Interviewer: The target is NADH dehydrogenase [ubiquinone] 1 alpha subcomplex subunit 2, an accessory subunit of mitochondrial complex I.

Its sequence, possibly a single domain, is: MAASVVRGIGSNLAKNLREIRLHLCQTSPASQGARDFVEQHYVELKKANPTFPILIRECSGVQPKLWARSDFGKESSVALDNMNADQVAKVLETVVTS

The starting nanobody is: EVQLVESGGGVVQPGGSLRLSCAASGFTVSKNAMYWYRQAAGIERELIASIIILDITAYVDSVKGRFTISRDNSENTMYLQMNSLRAEDTGLYYCAKDKEDTPYGSVTDENLLYWGQGTLVTVSS

Predicted starting complex, target first:
Amino acid sequence: MAASVVRGIGSNLAKNLREIRLHLCQTSPASQGARDFVEQHYVELKKANPTFPILIRECSGVQPKLWARSDFGKESSVALDNMNADQVAKVLETVVTS
Amino acid sequence: EVQLVESGGGVVQPGGSLRLSCAASGFTVSKNAMYWYRQAAGIERELIASIIILDITAYVDSVKGRFTISRDNSENTMYLQMNSLRAEDTGLYYCAKDKEDTPYGSVTDENLLYWGQGTLVTVSS
Repeated sequence: MAASVVRGIGSNLAKNLREIRLHLCQTSPASQGARDFVEQHYVELKKANPTFPILIRECSGVQPKLWARSDFGKESSVALDNMNADQVAKVLETVVTS
Repeated sequence: EVQLVESGGGVVQPGGSLRLSCAASGFTVSKNAMYWYRQAAGIERELIASIIILDITAYVDSVKGRFTISRDNSENTMYLQMNSLRAEDTGLYYCAKDKEDTPYGSVTDENLLYWGQGTLVTVSS
């Protein structure tokens, strides 16, 4: 299961999406999973999707959120509070495949 | 009209268990992110558990491994199973839902949530 982000998403971010933004706080416990996700998976995901915008926005005190913009102007956000890195990865996979 | 009605609170000894229920109407529980908060005397409400799309669940560290959030679409009800209760778990427990229907959740402001009335849990020390 450790490689599920790569297998489930691979190079497919641009298939249905135009942009991903990940908001997180550097220090809060609620953002720990979001921070861990970036540390564990960002480089691999970016290498598989080199021209796709993946924006990491760190703000003090911000709640962790994943924002995704799709092809038809549709934008979704998902609260990531208190998730671990694997759960954050599963959320991203769900958003990419929907 | 959206309504959330908590039940199942009570008095238990440390180490005991309770199951809280949040009966919902006016929306479909399985299609919406939902939350449990708790409030101890003199403290602000604290998000302790959430359930979102595909039944992905998250918990604050103080309750991980002891509390389990779940939901039953056939009864349109969310649950919080609380095991290994401690004195510090004493408080008023609320279920909540974003005012806008969303399976993903986006809560950042308590004014953007619908709330239940709360159910009291007392863990005698």

Where is the site?

Designer: It spans target strands carrying K65 and S76 to A79, loop residues Q63 and D81 to M83, and a helix bearing Q87, K90, V91 and T94. Numbering is sequential along each chain, with no antibody scheme. All structures and outcomes here are computed predictions about the interface, not measurements.

Interviewer: The first round makes A58S in the binder's CDR2 and V107I in its CDR3. What happens?

Designer: The variant ranks worse than the start. Binder A58 rests against target N82 and M83, while the V107 backbone hydrogen bonds to target Q63. The variant has no reliable pose, so neither mutation can be singled out.

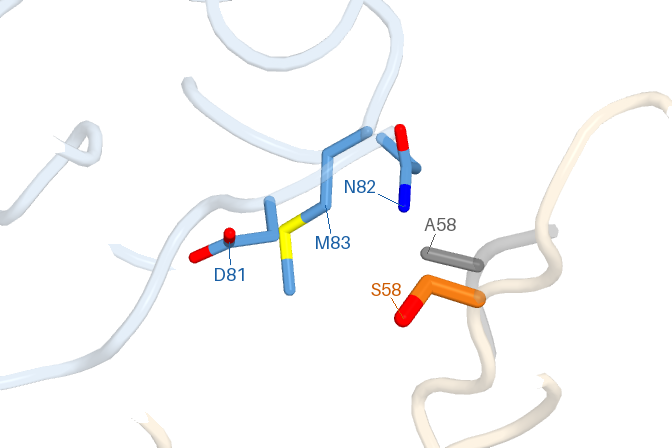
A58S is shown with the old side chain gray, the new one orange, and target D81, N82 and M83 blue. Only one of the repeated predictions is pictured each time, with dashes for its possible hydrogen bonds; the text counts only contacts that most of the models share.

Interviewer: What about Y104L with S106E, both in CDR3?

Designer: Predicted affinity is lower. Y104 lies against target V78 and pairs backbones with A79, and the S106 backbone bonds to target K65. The new contacts are uncertain, but losing the ring or adding a charge may unsettle this stretch.

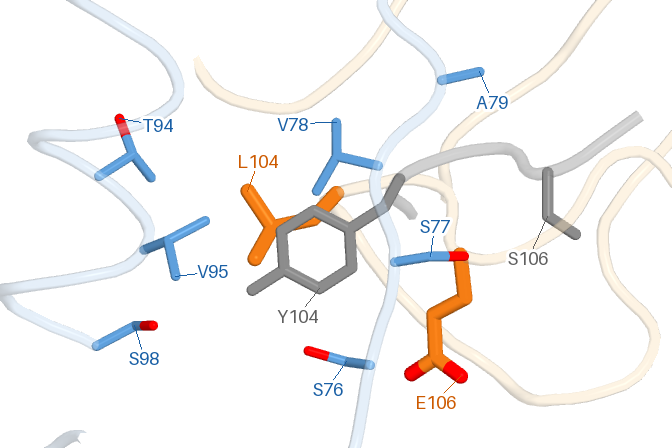
Y104L and S106E appear with target S76 to A79, T94, V95 and S98.

Interviewer: And Y59L in CDR2 with G105D in CDR3?

Designer: That pair is inferior by the score, so the start remains the running best. Y59 only grazes target N82, whereas G105 makes a backbone hydrogen bond with target A79. Aspartate might crowd that strand, though no dependable pose confirms it.

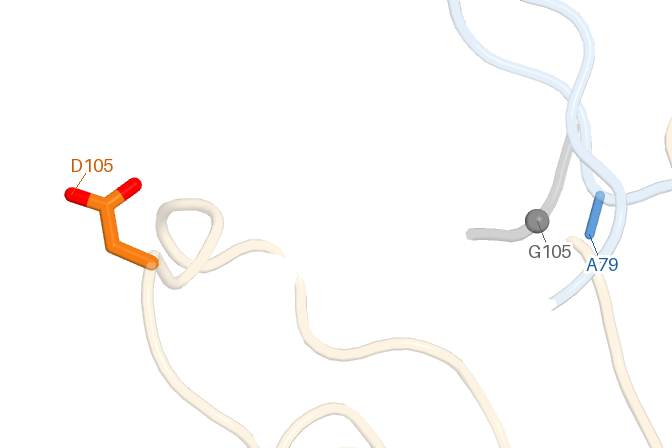
G105D is laid onto the earlier design's pose beside target A79.

Interviewer: How do L54D and T57L in CDR2 fare?

Designer: They rank better, and both are carried forward. L54 leans on target T94, which D54 hardly reaches. Position 57 keeps its bond to target Q87, which uses the binder's backbone and so needs no threonine hydroxyl. Elsewhere, binder I56 gains packing against Q87 and Y104 bonds to target S98, while V107 loses its bond to Q63. The gain may come from this resettling.

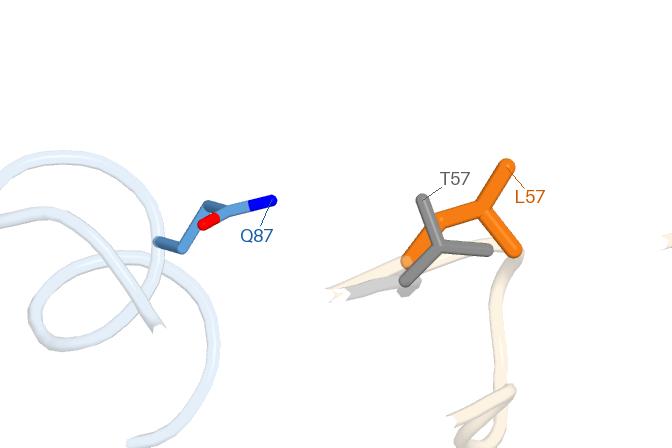
T57L is shown beside target Q87.

Interviewer: On that new running best, what do Y59T and V107S do?

Designer: They are predicted to be harmless, ranking about the same, and aren't kept. Position 59 still brushes target N82, and 107 trades a faint contact with target A79 for faint ones with Q63 and K65. Binder Y104 gains a backbone bond with A79 but leaves target V95, perhaps an even exchange.

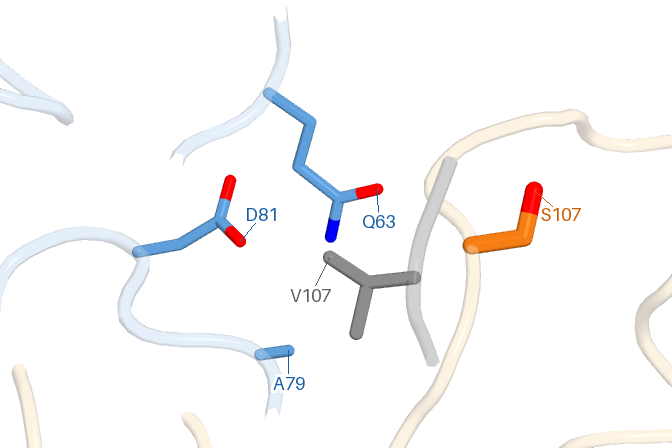
V107S appears with target Q63, A79 and D81.

Interviewer: What of L57Y with A58K?

Designer: This variant is predicted to bind far worse, and can't be placed with confidence. L57 holds target Q87 through its backbone, while the small A58 sits against target N82 and M83. A long lysine may not fit there, though the tyrosine could also contribute.

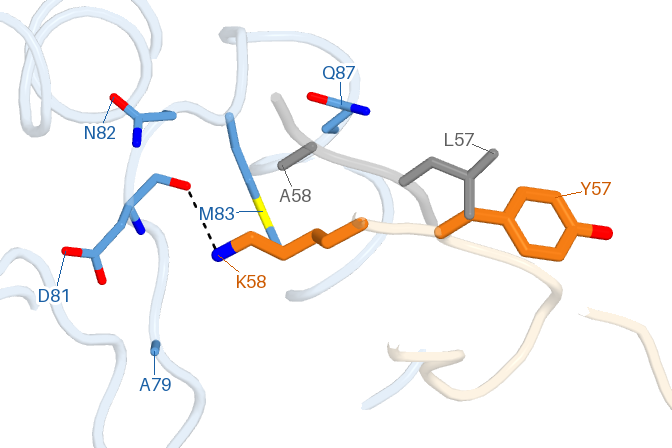
A58K and L57Y appear with target A79, D81 to M83 and Q87.

Interviewer: And A58Q with Y104I?

Designer: It ranks far worse. In the running best, Y104 lies across target V78, T94 and V95 and bonds to S98. Isoleucine has neither ring nor hydroxyl, and glutamine adds bulk beside target N82 and M83. With the pose unresolved, either could be responsible.

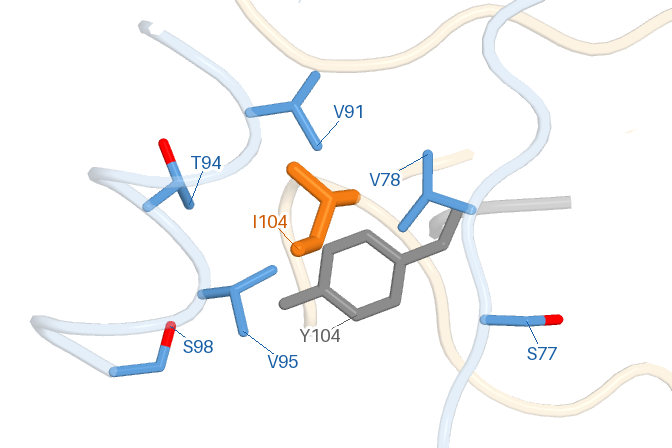
Y104I is shown among target S77, V78, V91, T94, V95 and S98.

Interviewer: The next round pairs I56F with V107L. How does it do?

Designer: Predicted affinity is much lower, with no trustworthy pose. I56 nestles among target M83, Q87 and K90, whereas V107 only skims A79. I suspect a rigid ring fits that niche poorly, hydrophobic though it is.

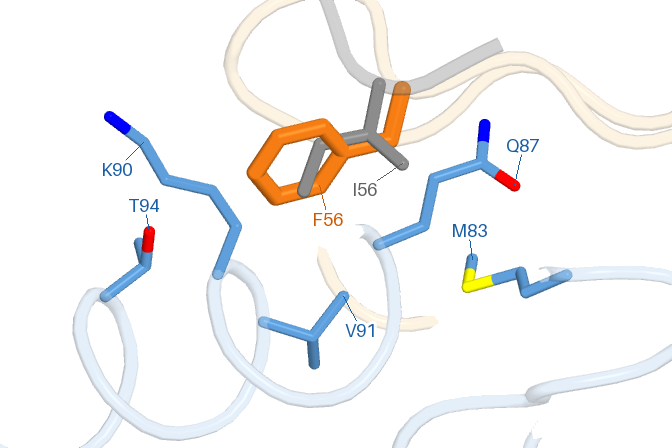
I56F appears with target M83, Q87, K90, V91 and T94.

Interviewer: What about D54K with A58S?

Designer: Together they are predicted to be very harmful, and the new contacts are unknown. D54 scarcely meets target T94, but reversing its charge might bring repulsion from target K90. Serine puts a polar group where alanine meets target N82 and M83.

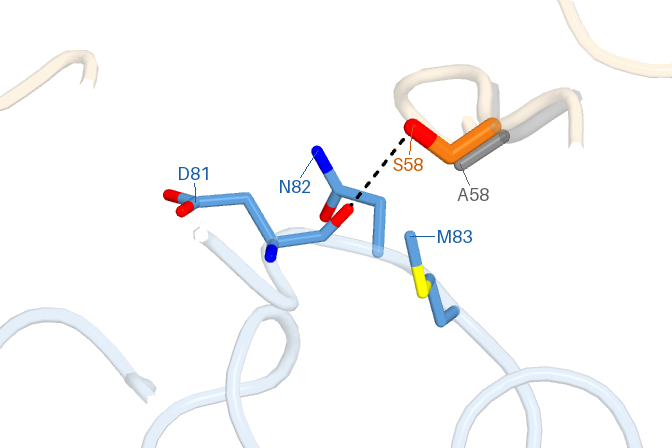
A58S is shown against target D81, N82 and M83.

Interviewer: And if A58S comes with V107Q?

Designer: It ranks worse, again without a settled pose. V107 has little contact with target A79 to lose. Every pairing with A58S falls behind, which suggests that even a hydroxyl is unwelcome beside target N82 and M83, although the mutation never appears alone.

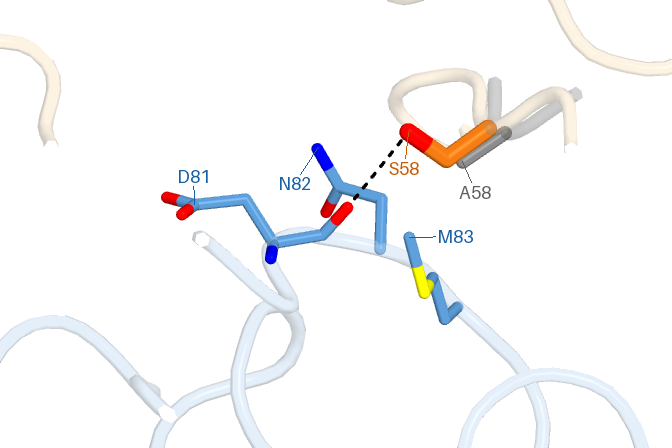
Target D81, N82 and M83 are drawn around A58S.

Interviewer: How about I53L in CDR2 with V107H?

Designer: This design is far superior by the score and becomes the running best. I53 only grazes target T94, but L53 packs against both V91 and T94. Leucine branches farther from the backbone, which may suit the helix surface. H107 replaces a faint touch on target A79 with packing and hydrogen bonds to the polar Q63 and D81. Binder Y104 loses target V95 and S98, so those contacts seem dispensable.

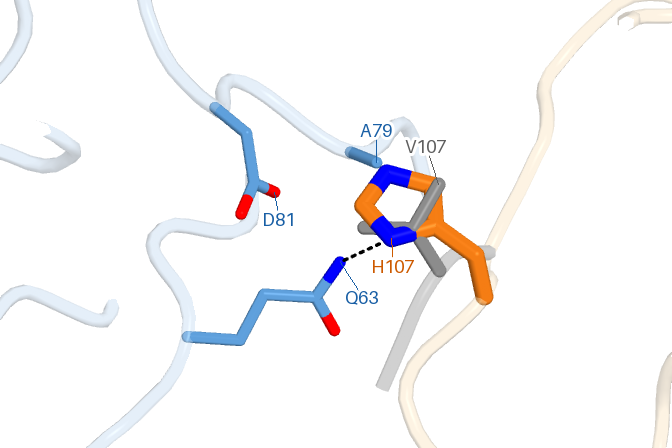
V107H appears with target Q63, A79 and D81.

Interviewer: From there, what do H107I and T108S in CDR3 do?

Designer: Predicted affinity is about unchanged, and the running best stays. I107 rests on target A79, giving up histidine's bonds to Q63 and D81. S108 keeps threonine's bond to target K65 but not to Q63. Those bonds apparently add little, hinting that L53 matters more in the previous gain.

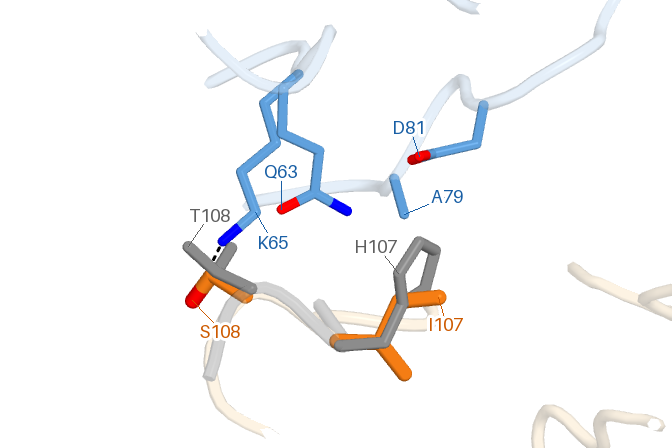
H107I and T108S appear with target Q63, K65, A79 and D81.

Interviewer: And D54E in CDR2 with L112D in CDR3?

Designer: The pair is predicted to bind better, and both are kept. Neither position has a stable target contact before or after, so direct contacts don't explain it. CDR3 appears to shift: the G105 and H107 backbones gain bonds to target K65, H107 and T108 lose theirs to Q63, and H107 stops packing against target D81.

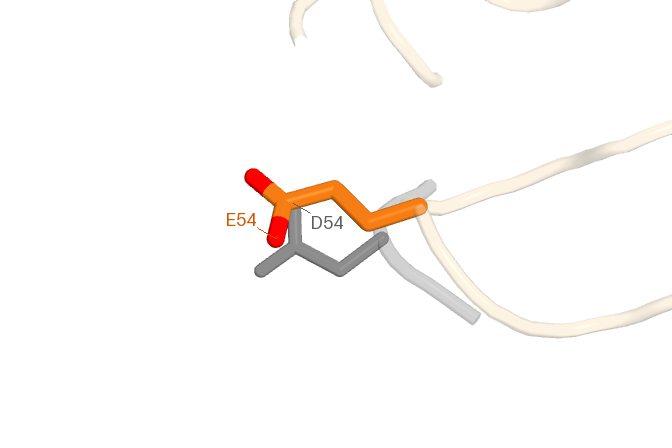
D54E is shown with no target residue close enough to draw.

Interviewer: What happens with I56L and A58W?

Designer: They rank far worse, leaving no credible pose. I56 and A58 both touch target M83, with I56 also reaching Q87 and K90. Tryptophan probably overfills alanine's space, and leucine's different shape may add to the cost.

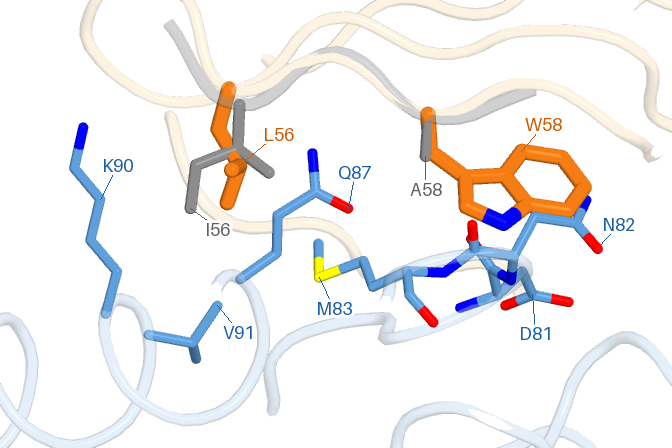
I56L and A58W are laid onto the earlier design's pose near target D81 to M83, Q87, K90 and V91.

Interviewer: And L53T with Y59V?

Designer: Predicted affinity is far lower. L53 covers target V91 and T94, while Y59 merely brushes N82. The variant's placement is uncertain, but a shorter, more polar threonine would plausibly cover that helix patch less well.

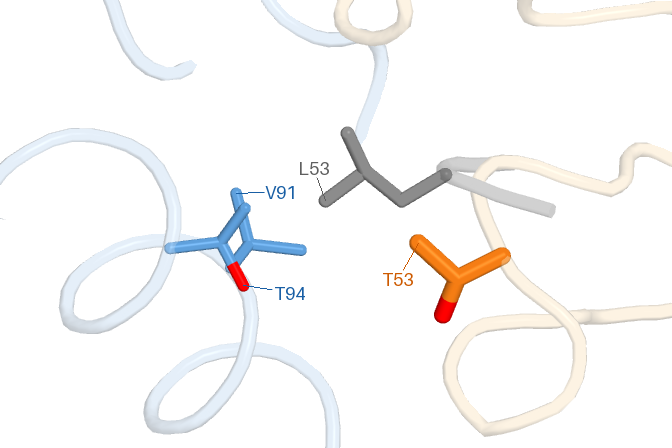
L53T is shown beside target V91 and T94.

Interviewer: How do D55E and A58E, both in CDR2, compare?

Designer: They are far inferior by the score, with no clear pose. D55 forms a salt bridge with target K90, and glutamate keeps the charge but changes the reach. A58E brings bulk and charge to target N82 and M83, near the acidic D81. Either could hurt.

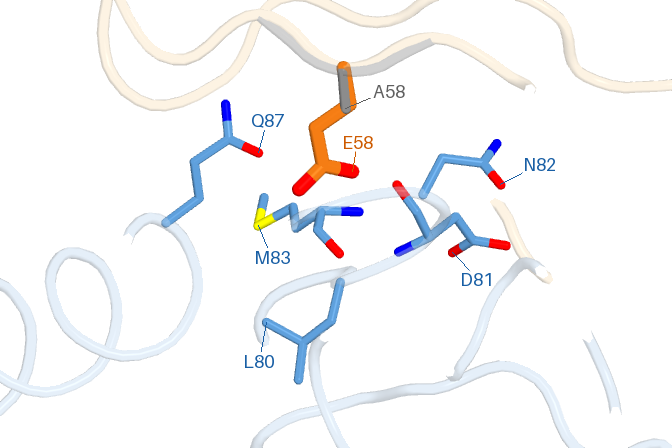
A58E is laid onto the earlier design's pose beside target L80 to M83 and Q87.

Interviewer: What about Y59T with G105L?

Designer: This variant is predicted to bind much worse, and its geometry is undetermined. Y59T, at the fringe by target N82, is tolerated in an earlier round, so suspicion falls on G105L. The glycine backbone bonds to target K65 and A79, a close approach that a side chain could block.

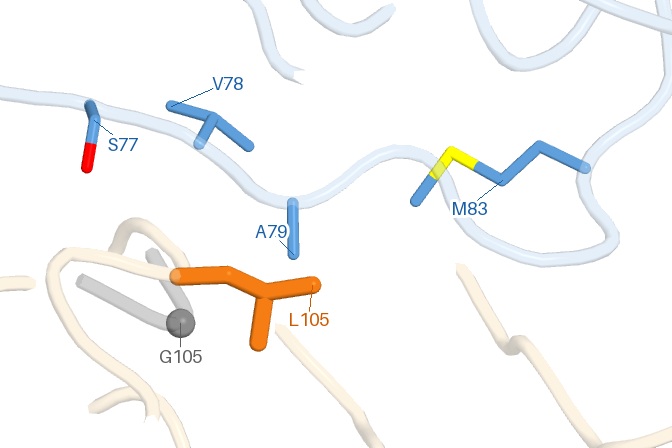
G105L appears with target S77, V78, A79 and M83.

Interviewer: And L53I with H107I?

Designer: It ranks far worse. I53 still contacts target V91 and T94, but I107 loses the backbone bond to target K65, as does G105. Binder Y104 leaves target S76 and A79 for V95 and S98, and S106 meets target S77. Since H107I is tolerated earlier alongside T108S, leucine's shape at 53 may be what matters, though histidine could count for more in this background.

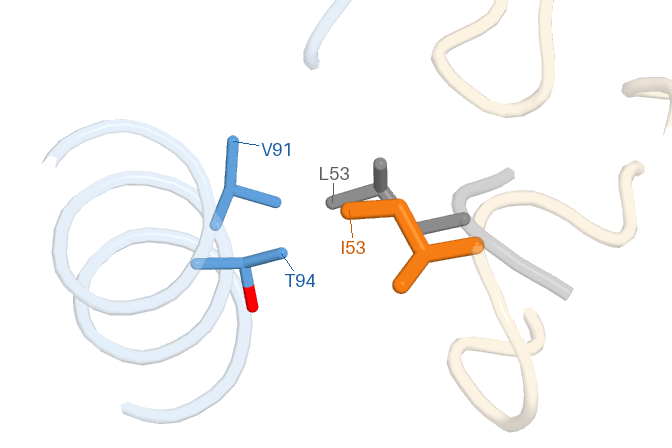
L53I is shown beside target V91 and T94.

Interviewer: What do I52Y in CDR2 and G105V do?

Designer: They are predicted to be strongly harmful. Y52 keeps isoleucine's contact with target M83 and adds a bond to the A79 backbone. But binder 104 and 105 lose their pairing with A79, 105 also loses K65, and L53 leaves target V91. V105 now sits on target S76, and S106 pairs with S77. CDR3 seems to slip along the strand, at a cost the new bonds don't repay.

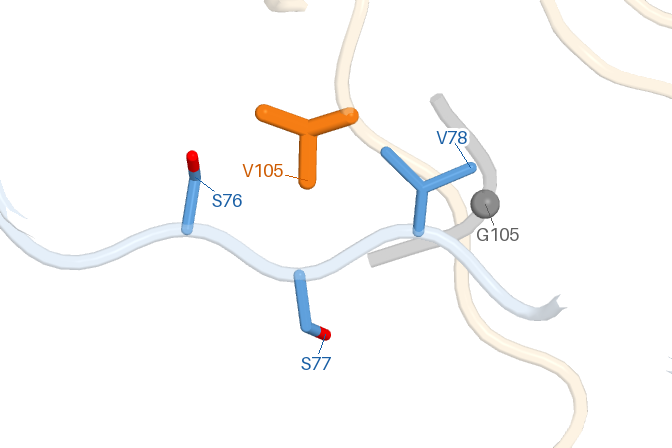
G105V is shown near target S76, S77 and V78, with the old binder laid onto the new pose.

Interviewer: Which design is best overall?

Designer: The one carrying I53L, L54E (by way of aspartate), T57L, V107H and L112D. It ranks far better than the start, and its predicted interface is moderately confident.

Its sequence is: EVQLVESGGGVVQPGGSLRLSCAASGFTVSKNAMYWYRQAAGIERELIASIILEDILAYVDSVKGRFTISRDNSENTMYLQMNSLRAEDTGLYYCAKDKEDTPYGSHTDENDLYWGQGTLVTVSS

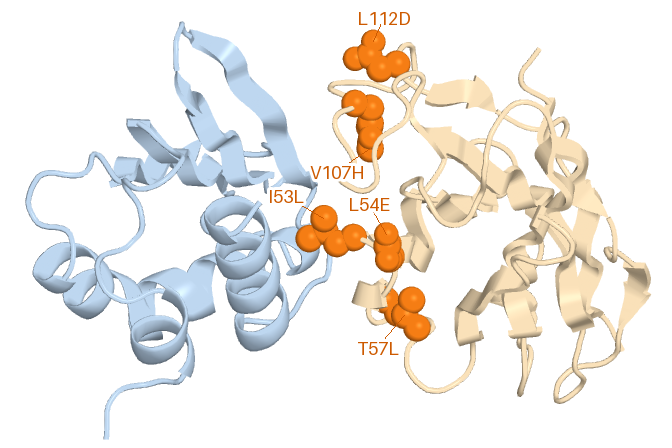
The whole final complex shows the target pale blue and the binder pale orange, with side chains that differ from the start as orange spheres.

Interviewer: So what does this target want from a binder?

Designer: The predictions favor closely fitted aliphatic side chains in CDR2: I52 on target M83, L53 on V91 and T94, I56 among M83, Q87 and K90, and a small A58 against N82 and M83. Around them, the acidic D55 pairs with target K90, the backbone at 57 bonds to Q87, and framework L47 rests on target D81.

In CDR3 they favor an aromatic Y104 over target S76 and V78 and a glycine at 105, both pairing with the A79 backbone, while the G105 and H107 backbones hold target K65. Acidic residues at binder 54 and 112 are favored together despite lacking steady contacts, and 59, 107 and 108 tolerate some changes.

They argue against enlarging 58, giving 105 a side chain, or replacing L53, I56 or Y104. Because the mutations all come in pairs, each of these single-position preferences remains an inference.